How do you grip a protein surface where small nonpolar patches sit among polar and acidic groups that are already comfortable in water? That is the problem for this nanobody, whose target is a copper chaperone from Rhodobacterales. Nothing here is measured experimentally: the structures and the binding effects are all computed predictions.

Target sequence: MITFNVPEMNCGHCTAKIAQSVQQTDPTALLSFDLTSRQVEIDSADDGDVLLSAIKLAGFEATPA

Starting nanobody: EVQLVESGGGLVQPGGSLTLSCAASGSLFSSMRVAWYRQAPGKKRELVAGISHDGIWVYMDSVKGRFTISRDNAKNSVYLQMNSLRAEDTAVYYCAAQSILDLSRKYWGQGTLVTVSS

Structure prediction before any mutation:
Amino acid sequence: MITFNVPEMNCGHCTAKIAQSVQQTDPTALLSFDLTSRQVEIDSADDGDVLLSAIKLAGFEATPA
Amino acid sequence: EVQLVESGGGLVQPGGSLTLSCAASGSLFSSMRVAWYRQAPGKKRELVAGISHDGIWVYMDSVKGRFTISRDNAKNSVYLQMNSLRAEDTAVYYCAAQSILDLSRKYWGQGTLVTVSS
Repeated sequence: MITFNVPEMNCGHCTAKIAQSVQQTDPTALLSFDLTSRQVEIDSADDGDVLLSAIKLAGFEATPA
Repeated sequence: EVQLVESGGGLVQPGGSLTLSCAASGSLFSSMRVAWYRQAPGKKRELVAGISHDGIWVYMDSVKGRFTISRDNAKNSVYLQMNSLRAEDTAVYYCAAQSILDLSRKYWGQGTLVTVSS
């Protein structure tokens, strides 16, 4: 379970793009989004660097929380 | 609204087997990703295995070859077959689910205890 700060994540369109990219990497992944704190929590078998790359591929800057 | 109920936990000797069940209420089950987690005393909850809505599965390295996750959409259930159990598998096991149709919600069950002890 890894949390990322995603400052540009501000709406449901943003969360859908992130989820789509992460789920292409790991179709079993579960996600929790918090638009107030601009954070995403990802539960996945993949490592944090793989998940970070998926968020960046969706078009968002991210840092580990 | 979805509710998850785990069952199948118990006391088992090392090398033994258990089957855990995660039964879901509601009409969204066929769209649910489901994952099993466990939390040992004094440790953080950790992912064990996951299964996608269309049956793709993953396992953490600590359980590969010993645990098998499966789903039965007709029974609205996901199963975790646990074989070759070890003392370090002792934990409360939880299922969690999230629909591909509603990413705003993640649902959790109440947990079922698995104790592996001689």

Each variant puts a mutation into the running best, initially the starting nanobody, and is compared with it. All mutations are in the binder.

## Variant 1: p.Arg33Ile

The binder's Arg33, in CDR1, hydrogen-bonds to target Gln23 and the Pro27 backbone, and lies against Gln23, Thr28 and Leu30. For this binder, p.Arg33Ile is predicted to help binding, and it is carried forward.

Isoleucine retains contact with target Thr28 and Leu30 but gives up the hydrogen bonds. The contacts alone don't explain the gain.

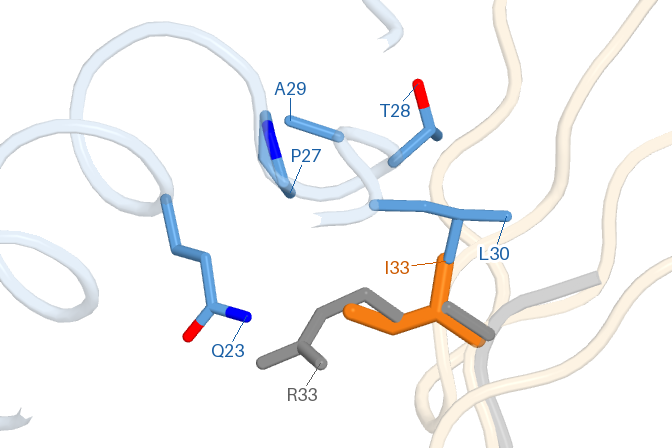
The p.Arg33Ile site, with the old side chain in gray, the new one in orange, and target residues including Gln23, Thr28 and Leu30 in blue. Each close-up shows one of several predicted models, with close polar atoms joined by dashes; the text goes by what most predictions agree on, which may be fewer bonds.

## Variant 2: p.Trp57Ala

The binder's Trp57, in CDR2, only grazes target Thr28. With p.Trp57Ala in place, the binder is predicted to outperform the running best, so the mutation stays.

Alanine has no lasting contact with the target, and neighboring binder Val58 loses touch with target Ala45. Removing a bulky ring may let CDR2 settle differently, though no new contact accounts for the improvement.

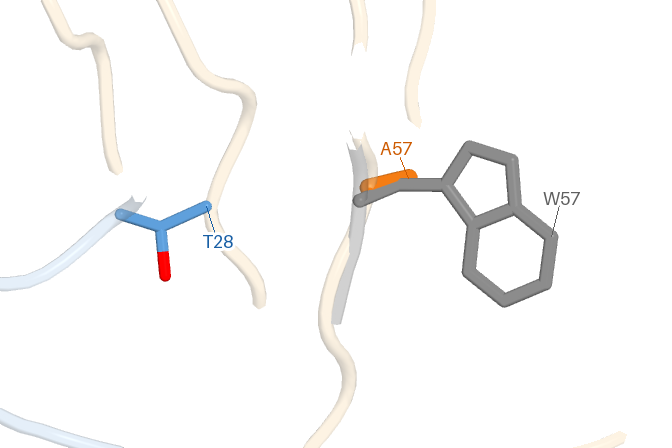
A close-up of p.Trp57Ala with target Thr28.

## Variant 3: p.Val58Lys

The binder's Val58, also in CDR2, now rests against target Thr28. Once p.Val58Lys is made, the binder is expected to grip the target more tightly, and this becomes the running best.

Lysine lies along target Thr28 and Asp26 and forms salt bridges with Asp26 and Asp46. Its hydrocarbon stem probably does valine's job while its positive tip reaches carboxylates that valine cannot use.

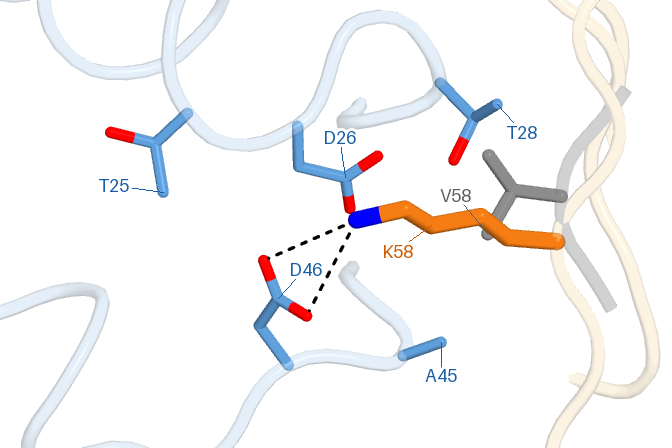
The p.Val58Lys site with target Asp26, Thr28 and Asp46.

## Variant 4: p.Gly50His

The binder's Gly50, in CDR2, makes only marginal contact with target Thr28. The model suggests that p.Gly50His leaves affinity lower than before, so glycine stays.

Histidine hydrogen-bonds to target Thr28 and the backbones of Thr28 and Ala45, and touches Ser44. Nearby contacts shift, with binder Lys58 losing Thr28. A ring here probably crowds the interface at a cost the new bonds don't repay.

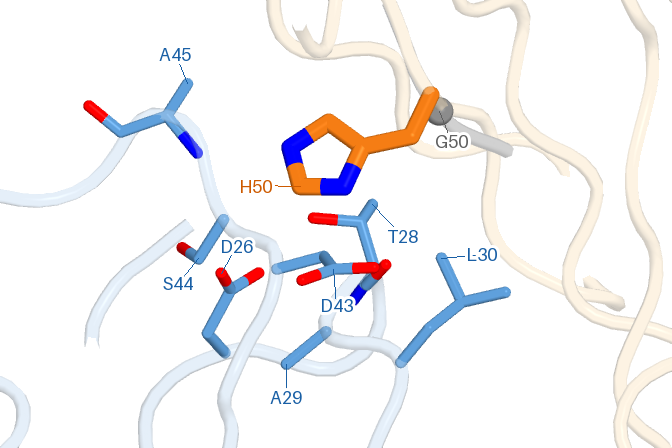
A view of p.Gly50His with target Thr28, Ser44 and Ala45.

## Variant 5: p.Ile33Arg

The binder's Ile33 sits against target Thr28 and Leu30, and p.Ile33Arg restores the starting residue. What this does, basically, is boost predicted binding, so arginine joins Ala57 and Lys58 in the running best.

The hydrogen bonds to target Gln23 and the Pro27 backbone return, and binder Gln98 gains contact with target Leu30. The opposite swap is also favorable in variant 1, so the preference may depend on the intervening CDR2 mutations, but the contacts don't establish why.

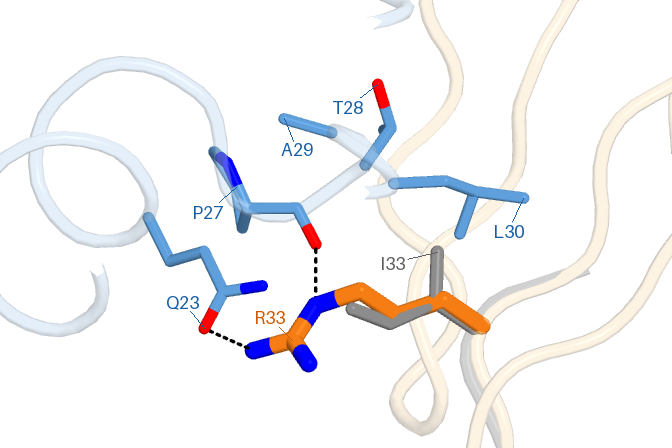
The p.Ile33Arg site with target Gln23, Pro27, Thr28 and Leu30.

## Variant 6: p.Leu103Pro

The binder's Leu103, in CDR3, brushes target Ala19, Gln23, Leu31 and Phe33. If the binder undergoes p.Leu103Pro, the complex is predicted to form about as readily. Leucine is retained.

Proline settles against target Ala19, while binder Lys106 loses its salt bridge to target Glu41. Gains and losses may roughly cancel.

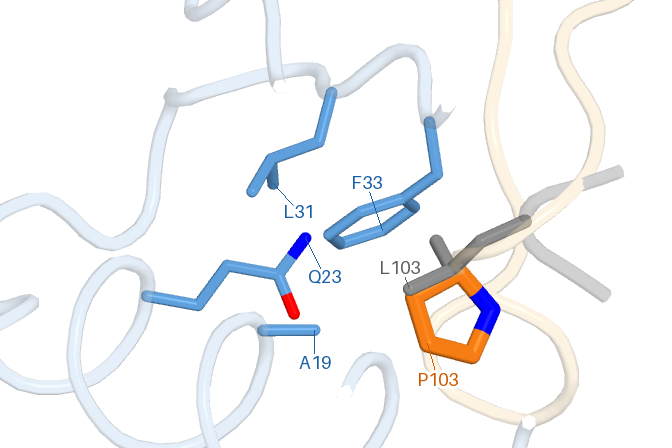
A close-up of p.Leu103Pro with target Ala19, Gln23, Leu31 and Phe33.

## Variant 7: p.Gln98Asn

The binder's Gln98, in CDR3, touches target Leu30 and hydrogen-bonds to the Leu31 backbone. For this binder, p.Gln98Asn is predicted to hinder binding severely, and it is dropped.

Asparagine keeps those interactions, but binder Arg33 loses target Leu30 and switches its backbone hydrogen bond from Pro27 to Ala29. Making the same bond with a shorter side chain may distort the surrounding fit.

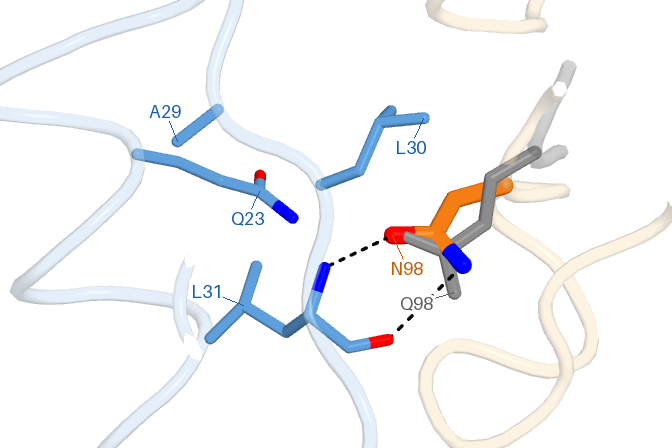
The p.Gln98Asn site with target Ala29, Leu30 and Leu31.

## Variant 8: p.Gly50Tyr

The binder's Gly50 has no side chain and just skims target Thr28. With p.Gly50Tyr in place, the binder is predicted to underperform the running best by a wide margin. Glycine remains.

The modelled complex has no reliable arrangement, so there are no contacts to interpret. Lack of room for the ring is a plausible cause, as with histidine.

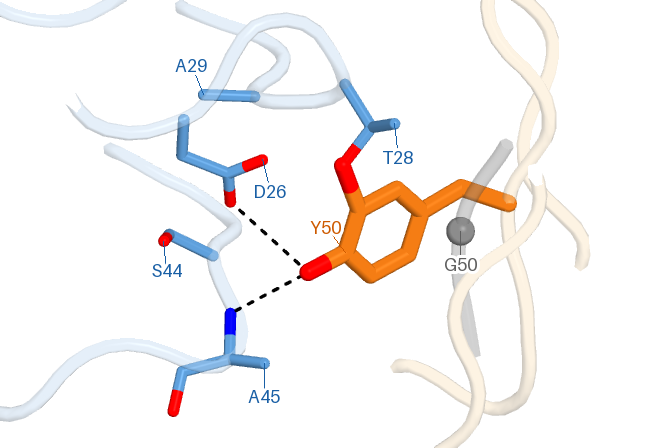
A view of p.Gly50Tyr with target Asp26, Thr28 and Ala45.

## Variant 9: p.Arg33His

The binder's Arg33 spans target Gln23, Pro27, Thr28 and Leu30. Once p.Arg33His is made, the binder is expected to grip far more loosely than the running best, which stands.

Histidine keeps the bond to the target's Pro27 backbone and the Leu30 contact, but loses Gln23 and Thr28. It is probably too short to cover the whole patch.

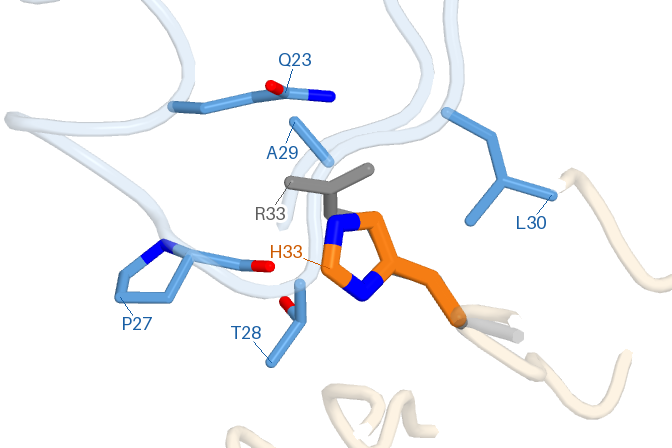
The p.Arg33His site with target Gln23, Pro27 and Leu30.

## Variant 10: p.Arg33Trp

Here a large aromatic replaces binder Arg33, the hydrogen-bond partner of target Gln23 and Pro27. The model suggests that p.Arg33Trp leaves affinity much lower than before, so arginine stays.

Tryptophan leans on target Gln23 alone, without those hydrogen bonds, and binder Lys106 loses its pairing with target Glu41. The rigid ring seemingly cannot follow the surface as arginine does.

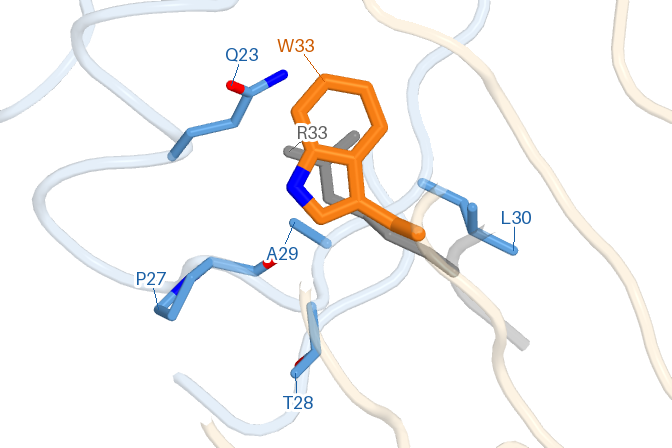
A close-up of p.Arg33Trp with target Gln23, Pro27 and Leu30.

## Variant 11: p.Gly50Glu

An acid now replaces binder Gly50, which scarcely reaches target Thr28. What p.Gly50Glu does is sharply reduce predicted binding, and it is not kept.

Glutamate hydrogen-bonds to target Thr28 and the Ala45 backbone, but puts negative charge near Asp26. Binder Ile56 and Lys58 also lose contact with target Pro27 and Thr28, respectively. Repulsion likely compounds the crowding.

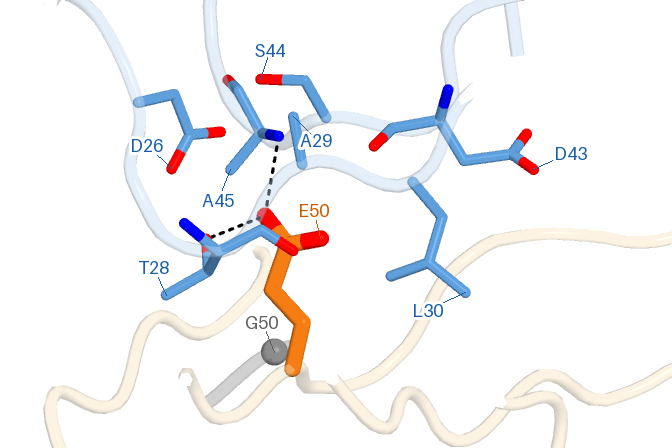
The p.Gly50Glu site with target Asp26, Thr28 and Ala45.

## Variant 12: p.Ile56Val

The binder's Ile56, in CDR2, rests on target Pro27. If the binder undergoes p.Ile56Val, the complex is expected to form about as readily, and the running best is unchanged.

Valine touches the same proline, which suggests that isoleucine's extra carbon adds little.

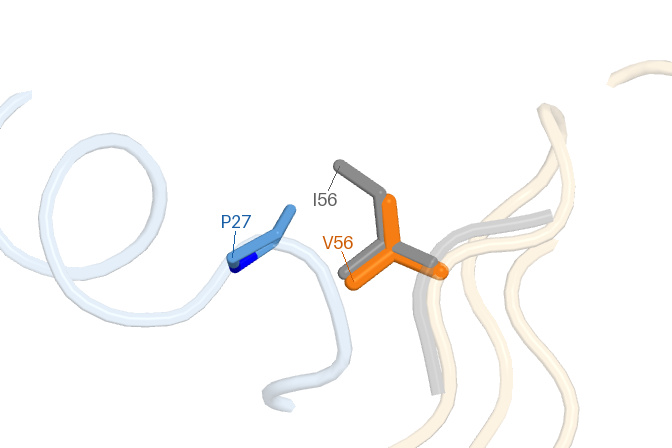
A view of p.Ile56Val with target Pro27.

## Variant 13: p.Lys106Leu

The binder's Lys106, in CDR3, lies against target Leu30, hydrogen-bonds to Ser32 and forms salt bridges with Glu41 and Asp43. For this binder, p.Lys106Leu greatly hinders predicted binding, so lysine stays.

Leucine only brushes target Leu30 and Ser32. It has neither lysine's reach nor its charge, and the lost polar interactions probably explain the drop.

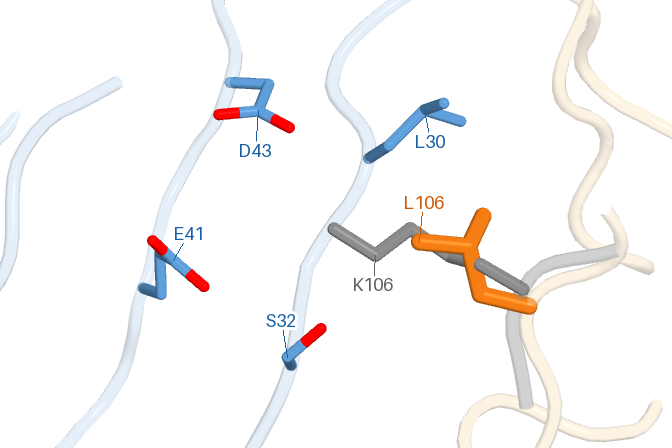
The p.Lys106Leu site with target Leu30, Ser32, Glu41 and Asp43.

## Variant 14: p.Leu103Arg

The binder's Leu103 has only glancing contact with target Ala19, Gln23, Leu31 and Phe33. With p.Leu103Arg in place, the binder roughly matches the running best in predicted binding, and the mutation is not adopted.

Arginine rests against target Ala19 without forming a salt bridge. Since proline fares similarly, this position appears to ask little of its side chain.

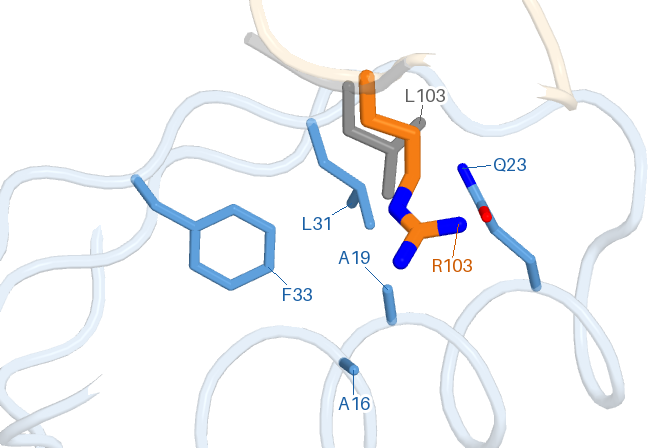
A close-up of p.Leu103Arg with target Ala16, Ala19 and Gln23.

## Variant 15: p.Lys106Tyr

The binder's Lys106 engages target Leu30, Ser32, Glu41 and Asp43. Once p.Lys106Tyr is made, the binder is expected to hold the target much more loosely. Lysine is kept.

Tyrosine preserves contact with target Leu30 but loses the hydrogen bond and salt bridges. Together with the leucine result, this points to the charged tip as lysine's main contribution.

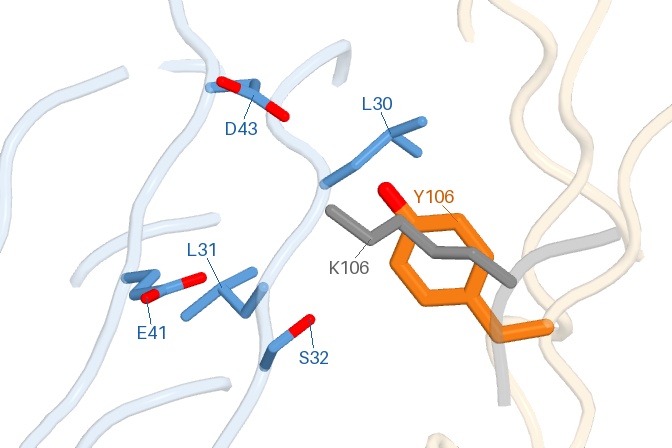
The p.Lys106Tyr site with target Leu30, Ser32, Glu41 and Asp43.

## Variant 16: p.Ala96Phe

The binder's Ala96, at the base of CDR3, lightly touches target Leu30. The model suggests that p.Ala96Phe leaves affinity lower than before, so alanine remains.

Phenylalanine presses against target Leu30, but binder Ala35 and Lys106 both lose their contact with it. The ring seems to displace neighbors that already cover this nonpolar spot.

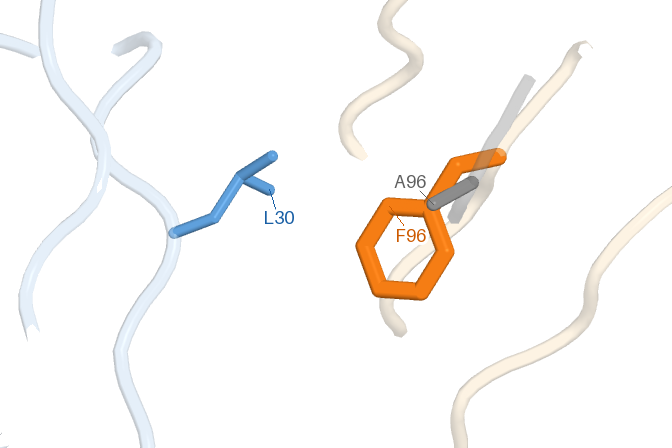
A view of p.Ala96Phe with target Leu30.

## Variant 17: p.Lys58Leu

The binder's Lys58 pairs with target Asp26 and Asp46 and runs alongside Thr28. What p.Lys58Leu does, basically, is cut predicted binding steeply, and it is discarded.

Leucine contacts target Thr28 and Ala45, as the starting valine does, but cannot form salt bridges. That supports charge pairing as the reason lysine suits this position.

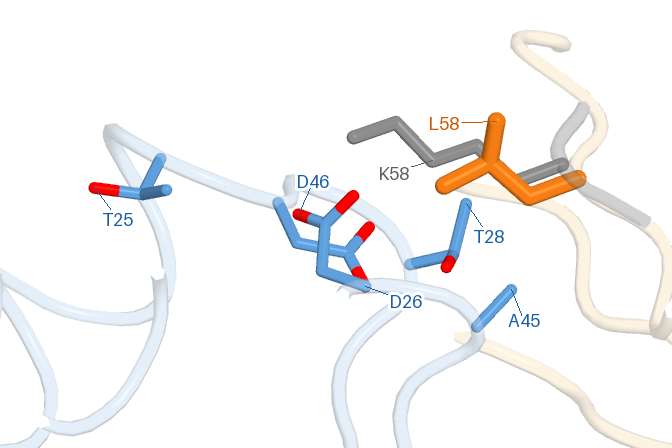
The p.Lys58Leu site with target Asp26, Thr28, Ala45 and Asp46.

## Variant 18: p.Ala35Leu

The binder's Ala35, in CDR1, sits against target Leu30. If the binder undergoes p.Ala35Leu, the complex is predicted to form less readily, so alanine stays.

Leucine reaches target Thr28 and Asp43 as well as Leu30, while binder Tyr37 loses target Met1. The added bulk may strain the fit or shield the Asp43 carboxylate from water without offering it a polar partner.

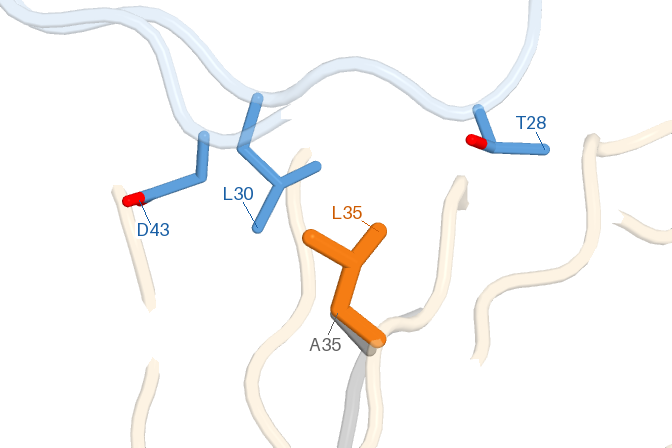
A close-up of p.Ala35Leu with target Thr28, Leu30 and Asp43.

## What this target wants

The best design overall is the one from variant 5. It differs from the start by p.Trp57Ala/p.Val58Lys, is predicted to bind far better, and has a confidently modelled interface.

Final sequence: EVQLVESGGGLVQPGGSLTLSCAASGSLFSSMRVAWYRQAPGKKRELVAGISHDGIAKYMDSVKGRFTISRDNAKNSVYLQMNSLRAEDTAVYYCAAQSILDLSRKYWGQGTLVTVSS

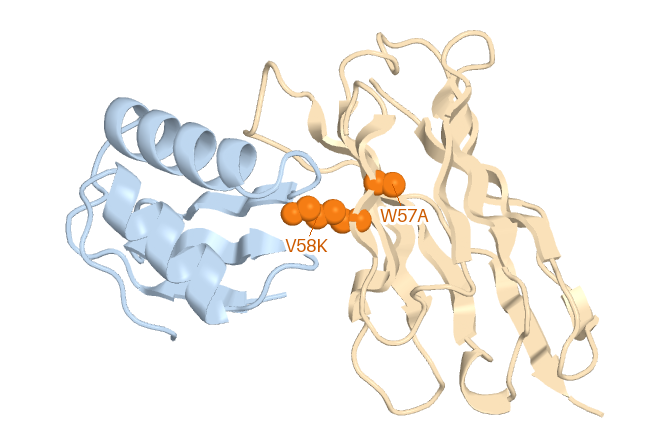
The whole final complex, with the target pale blue, the binder pale orange, and the side chains changed by p.Trp57Ala/p.Val58Lys as orange spheres.

The predictions favor long, positive side chains facing the target's acids: binder Lys58 for target Asp26 and Asp46, and binder Lys106 for target Glu41 and Asp43. They also favor hydrogen-bonding groups with enough reach, with binder Gln98 meeting the target's Leu31 backbone and binder Arg33 meeting target Gln23 and the Pro27 backbone. That arginine preference applies with the final CDR2, since isoleucine does better in the starting background.

Around these, binder Tyr37 bonds to target Asp43, and either isoleucine or valine at binder position 56 covers target Pro27. Binder position 103 tolerates quite different residues.

Elsewhere in the binder, the predictions favor staying small, with glycine at 50 and alanine at 35, 57 and 96. They argue against adding bulk there even when it brings new contacts, and against aromatic rings at 33, a shorter amide at 98, an acid near target Asp26, or an uncharged replacement for either interface lysine.